Nanobody variants against a DUF3168 domain-containing protein

The target was a DUF3168 domain-containing protein from Burkholderiales.

Target sequence: MSIEPEIYSLLNTLAGGHVYPDATPDDPVFPCIVYQQVGGEAYEYLERKLPDHEHSRIQISVWAQTRDEVGPIARAARKAIIENTNFSSVETYGAPVWLYEEALGLYGSRQDFGIWLKIS

Starting nanobody, numbered sequentially along the chain: EVQLVESGGGVVQPGGSLRLSCAASGFTFSNQILYWYRQAAGIERELIARILTAGRASYVDSVKGRFTISRDNSENTMYLQMNSLRAEDTGLYYCAKTGILTAYPGTLIWGQGTLVTVSS

The predicted pose of the binder on its target:
Amino acid sequence: MSIEPEIYSLLNTLAGGHVYPDATPDDPVFPCIVYQQVGGEAYEYLERKLPDHEHSRIQISVWAQTRDEVGPIARAARKAIIENTNFSSVETYGAPVWLYEEALGLYGSRQDFGIWLKIS
Amino acid sequence: EVQLVESGGGVVQPGGSLRLSCAASGFTFSNQILYWYRQAAGIERELIARILTAGRASYVDSVKGRFTISRDNSENTMYLQMNSLRAEDTGLYYCAKTGILTAYPGTLIWGQGTLVTVSS
């Protein structure tokens, strides 16, 4: 099982389905979600075998034209990730960070998750 | 290819009016937030007006009540009606749209600008 397809499957009904790895198209539709691996830990066992779990740090960004749209989407995304039983564990790094991008006039949120996933 | 082409700039007396146009192509116009910026000599570009996909407009205080942003999705064109022009409105006027979004603030895609000079 891989982290990216699992994240997409959890989120793809949110934000009208406008859910993208890494970046939107250059023609974005609002609201939207961008998810990105921003880190993670790799392990080697003492026997120099690949681990049977991976740790990924995933950042979820929500962008919308209004602040009122961002909140529900960000909370739904957080709930979906935390409650997903296909993850071995999920760490949160505090509450979502609320954003206003003045140059674009967009409201957003950003939140990170540390996710342990069993490798198939 | 994304294109934004401004027109309608010119020389006008204080108290006069101008209507700027921004003709767009290469993207789905109705899905995009659109912007007017202006740049006076020696100053960084400043946002003056923004129009959301559903047509809701917002303005900076210095132009409120004098400028009106609008969009015609059937002609892929945005407008700026500028009334009661003042010397301080002199500058290069740019239209812009939202570009690619990531987890960080995105960028704008810019037109080349149209010059507005308010002088007696």

All structures and effects on binding were computed predictions, and none was measured.

The first mutant, Q32V in CDR1, was predicted to bind far less strongly than the starting design. Binder Q32 had rested against target D27 and hydrogen bonded to both that residue and the backbone of target P28. With valine, no reliable binding arrangement emerged, plausibly because a short, nonpolar side chain could supply neither bond. The starting design remained the incumbent.

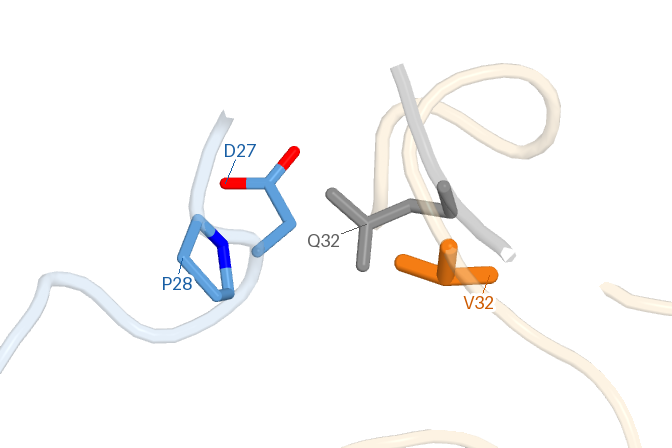
Q32V beside target D27 and P28, with the old side chain in gray, the new one in orange and target residues in blue. In every panel, a dashed line is a polar contact in that particular model; the text goes by what most predictions agree on, which may be fewer bonds.

The binder bearing F27A+L101H+L108Y fell far short of the incumbent in the predictions. In CDR3, binder L101 had nestled among target T24, P28, F30, W63 and L106, and binder L108 had leaned on target L104. Binder F27, in CDR1, had only grazed target D27. The mutant could not be placed with confidence. A polar histidine may have suited the largely hydrophobic patch poorly, but the three substitutions were not separated.

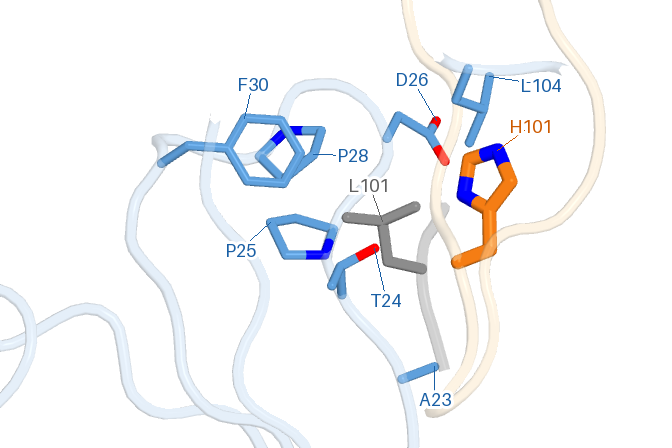
L101H with target A23, T24, P25, D26, P28, F30 and L104.

G106P, in CDR3, was expected to strengthen binding, and this mutant became the incumbent. Glycine had hardly reached target L104, whereas the proline ring lay against both target L104 and L106. Proline probably helped by covering these leucines, and perhaps by stiffening the loop. Binder L47 also met target A103, and binder R50 bonded to the backbone of target E102. In exchange, binder Y37 lost its bond to target A103, and binder L101 left target L106.

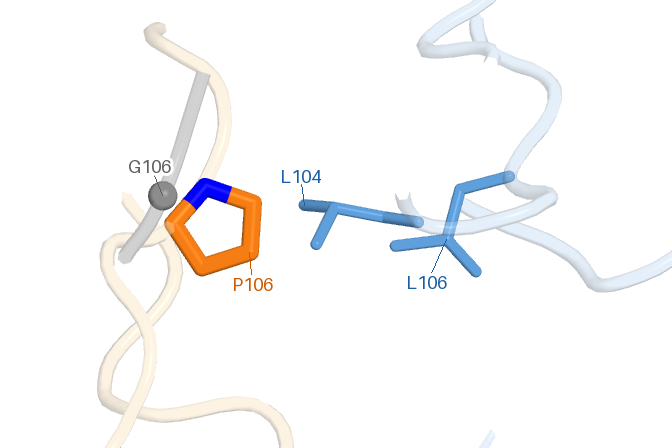
G106P with target L104 and L106.

The predicted effect of L52N on affinity was beneficial, and it too was carried forward. This CDR2 leucine had pressed on target Q65, which asparagine only brushed, while binder R50 gained a hydrogen bond to the backbone of target A103. A polar residue may have been more comfortable beside glutamine, although the reduced direct contact did not itself explain the gain.

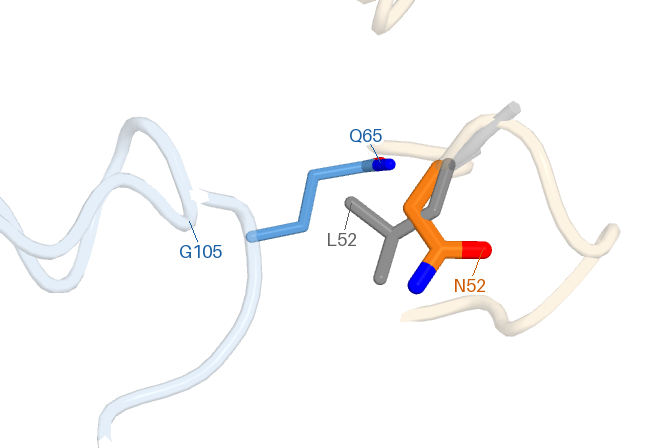
L52N with target Q65 and G105.

The L101I mutant was predicted to bind about as strongly as the incumbent and was not kept. Like leucine, isoleucine sat against target T24, P28, F30 and W63, with its backbone hydrogen bonded to T24. The patch appeared to accept either aliphatic shape, even though binder I33, T102 and A103 each lost a contact.

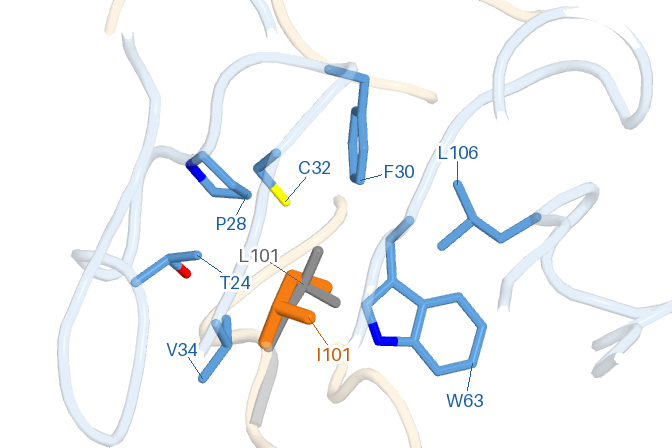
L101I with target T24, P28, F30, C32, V34, W63 and L106.

The binder bearing S58V+L101I+A103I outperformed the incumbent in the predictions and replaced it. Binder position 58, in CDR2, had no consistent target contact before or after, and binder I101 now also reached target C32. Binder A103 had touched target Q59, whereas I103 spread across target V34, Y35, Q36, Q59, I60 and R110, its backbone bonding to target W63 as well as S61. Since L101I alone had been neutral, fuller coverage of these strands was a plausible explanation, but A103I was never tested by itself.

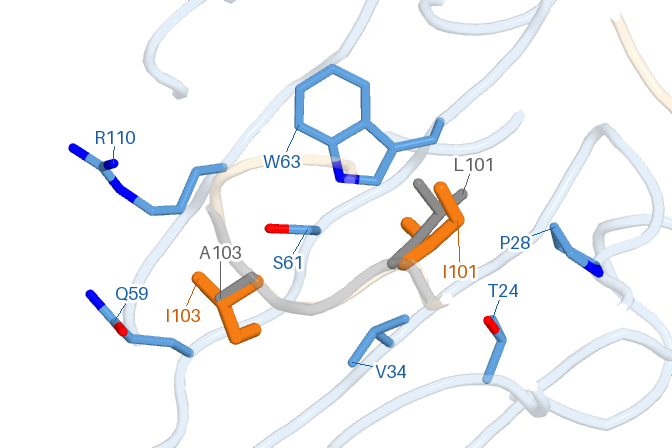
L101I+A103I with target T24, P28, V34, Q59, S61, W63 and R110.

The modelling suggested that Y35I, in CDR1, weakened binding. The binder's tyrosine had lain against target L104 and hydrogen bonded to its backbone, while isoleucine only skimmed target A103 and L104. The shorter, nonpolar side chain apparently gave up more than new contacts from binder I33 and R50 could restore.

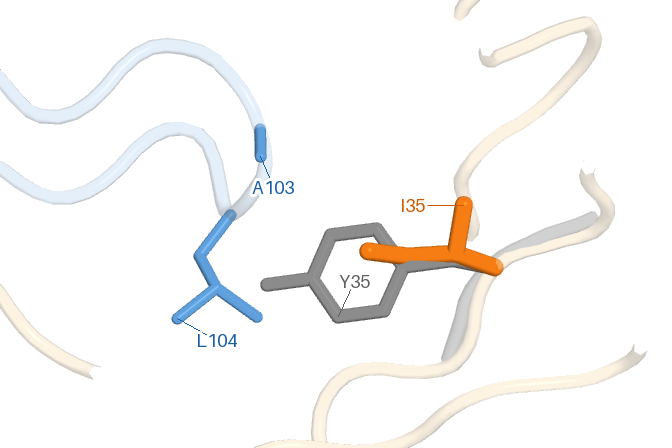
Y35I with target A103 and L104.

The computed effect of T53N on affinity was detrimental. This CDR2 threonine had fitted against target Q65, with hydrogen bonds from both its backbone and its side chain. Asparagine scarcely met Q65, suggesting that polarity was insufficient without threonine's particular geometry.

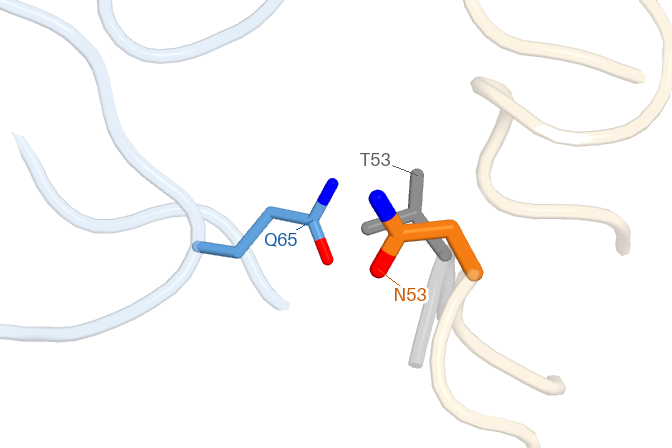
T53N with target Q65.

The Q32H+I33D+I101G mutant was predicted to bind far less strongly than the incumbent, and it yielded no dependable complex. It replaced the glutamine bonded to target D27 and P28, put a charge where binder I33 had met target Q65 and L106, and removed the side chain lodged by target F30 and W63. Any of these could have contributed.

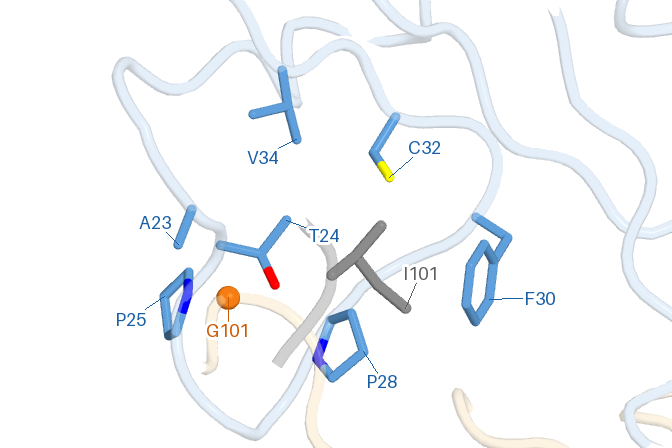
I101G, laid onto the earlier design's pose, with target A23, T24, P25, P28, F30, C32 and V34.

The binder bearing Q32K underperformed the incumbent by a large predicted margin. Lysine formed a salt bridge with target D27 and kept the bond to the backbone of target P28, so the local contacts did not explain the loss. However, binder N31 left target V29, and binder T53 lost its backbone bond to target Q65. Accommodating the longer side chain may have disturbed the surrounding fit, despite the complementary charge.

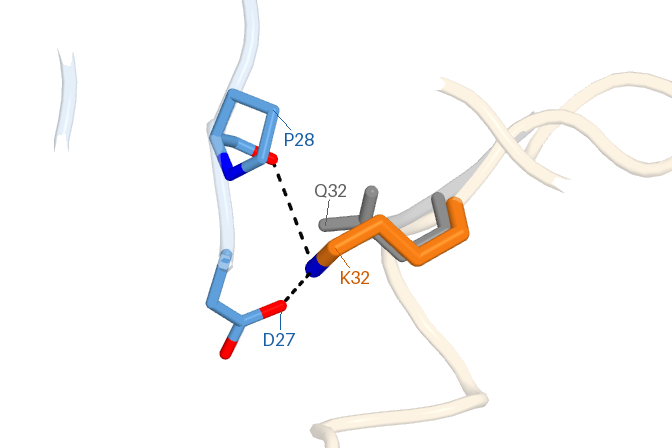
Q32K with target D27 and P28.

G99F, in CDR3, was expected to weaken binding greatly. Glycine had lain lightly along target T24, P25, D26 and P28. Phenylalanine settled against D26, but binder Q32 lost its packing with target D27, and binder I101 withdrew from target C32. The bulky ring probably kept the binder from closing on this target loop.

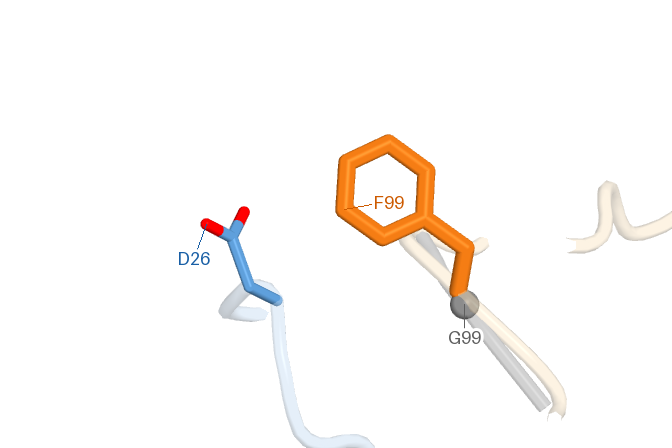
G99F with target D26.

The predicted effect of T28S+N52L+P106E on affinity was strongly detrimental. Binder S28 preserved the backbone bond to target D27, and the restored L52 only grazed target Q65. Binder P106 had by then been seated among target W63, E101, L104 and L106, whereas glutamate just brushed L104. An acid may have been unwelcome near these hydrophobic residues and target E101, but the mutant also undid the favorable L52N, so the loss could not be assigned to one substitution.

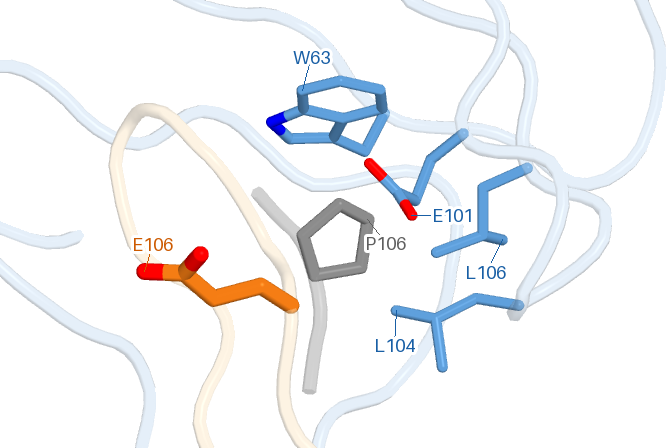
P106E with target W63, E101, L104 and L106.

The R50K mutant was modelled as binding far less strongly than the incumbent. In CDR2, lysine kept arginine's bond to the backbone of target E102 and its contact with target G105, but no longer lay against target L104. Arginine's broad, flat end may have mattered beyond its charge, though so small a change in contacts hardly accounted for so large a drop.

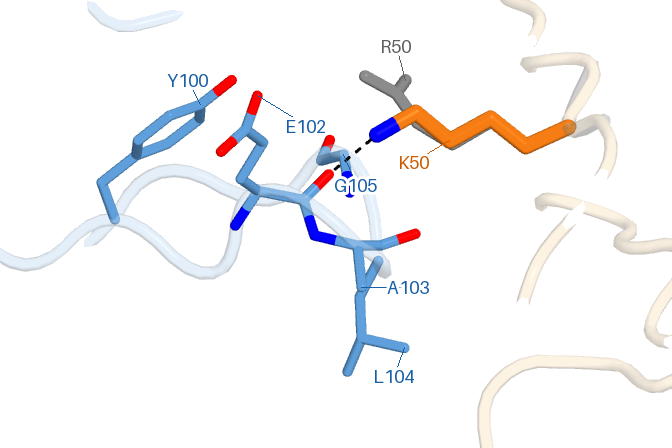
R50K with target Y100, E102, A103, L104 and G105.

The binder bearing Q32Y+R50D+I101E trailed the incumbent by a wide margin in the predictions, with no trustworthy placement on the target. It introduced a bulky ring where glutamine had bonded to target D27, an acid where arginine had met target E102, and another acid at the hydrophobic patch around target F30. Each was a plausible mismatch, but their shares were unknown.

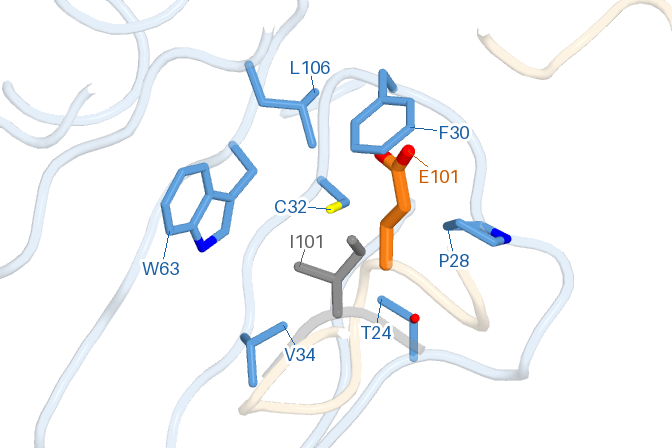
I101E, laid onto the earlier design's pose, with target T24, P28, F30, C32, V34, W63 and L106.

The modelling indicated that F27L+T28S+Y35F, all in CDR1, weakened binding. Binder position 27 loosened its contact with target D27, and position 28 lost its backbone bond to the same residue. Binder F35 still rested on target L104 but lacked the hydroxyl that had bonded to its backbone. This agreed with Y35I in suggesting a role for that bond, without isolating it.

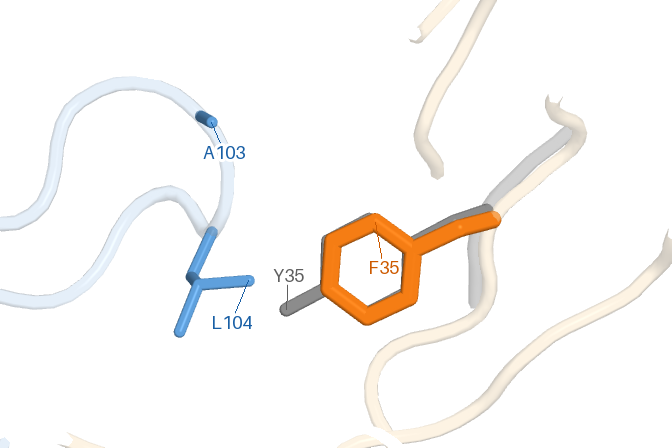
Y35F with target A103 and L104.

For T98S, in CDR3, the expected effect on affinity was unfavorable. Threonine had sat against target F30, while serine made only glancing contact with target D26, P28 and F30. The missing methyl group had probably supported packing against the aromatic ring, although contacts also shifted further along the binder's loop.

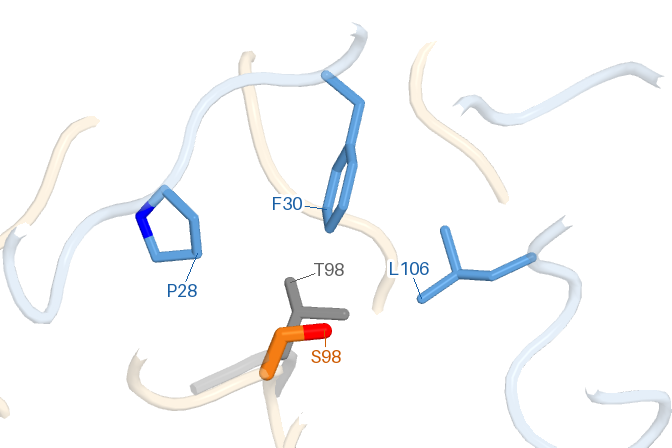
T98S with target P28, F30 and L106.

The T102S mutant was predicted to bind about as strongly as the incumbent, which stayed in place. This CDR3 position traded a backbone hydrogen bond to target W63 for contact with target A23. Here, unlike at binder position 98, threonine's methyl group seemed dispensable.

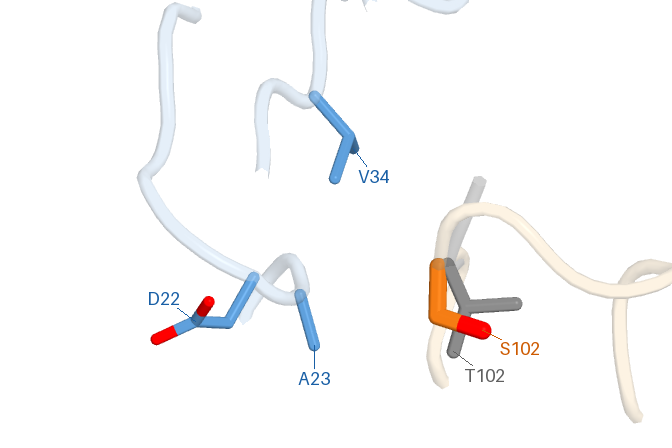
T102S with target D22, A23 and V34.

The best design overall carried L52N+S58V+L101I+A103I+G106P. It had a confidently modelled interface and was predicted to bind far better than the starting nanobody.

Final sequence: EVQLVESGGGVVQPGGSLRLSCAASGFTFSNQILYWYRQAAGIERELIARINTAGRAVYVDSVKGRFTISRDNSENTMYLQMNSLRAEDTGLYYCAKTGIITIYPPTLIWGQGTLVTVSS

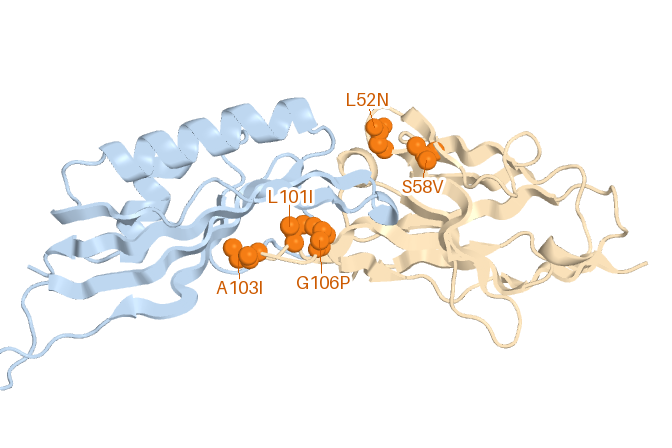
The whole final complex, with the target in pale blue, the binder in pale orange and side chains that differ from the start as orange spheres.

Taken together, the predictions favored a CDR3 that laid nonpolar side chains across the target's strands and neighboring loops. That meant leucine or isoleucine at binder position 101 against target F30 and W63, proline at 106 against target L104 and L106, and threonine at 98 beside target F30. Isoleucine at binder position 103 covered the strands around target V34 and Q59, though its support came only from a combined mutant. Around this core, the predictions preferred specific hydrogen bonding partners: binder Q32 for target D27 and P28, binder Y35 and R50 for the backbone of target L104 and E102, and binder T53 for target Q65, with asparagine preferred to leucine next door at 52. Binder position 102 tolerated serine.

The predictions disfavored bulk at binder G99, valine at 32, isoleucine at 35, and even the chemically reasonable Q32K, R50K, T53N and T98S. Mutants with an acid at binder position 33, 50, 101 or 106 also fared poorly, although each carried other substitutions. At the polar contacts, side chain length and shape appeared to matter at least as much as matching charge.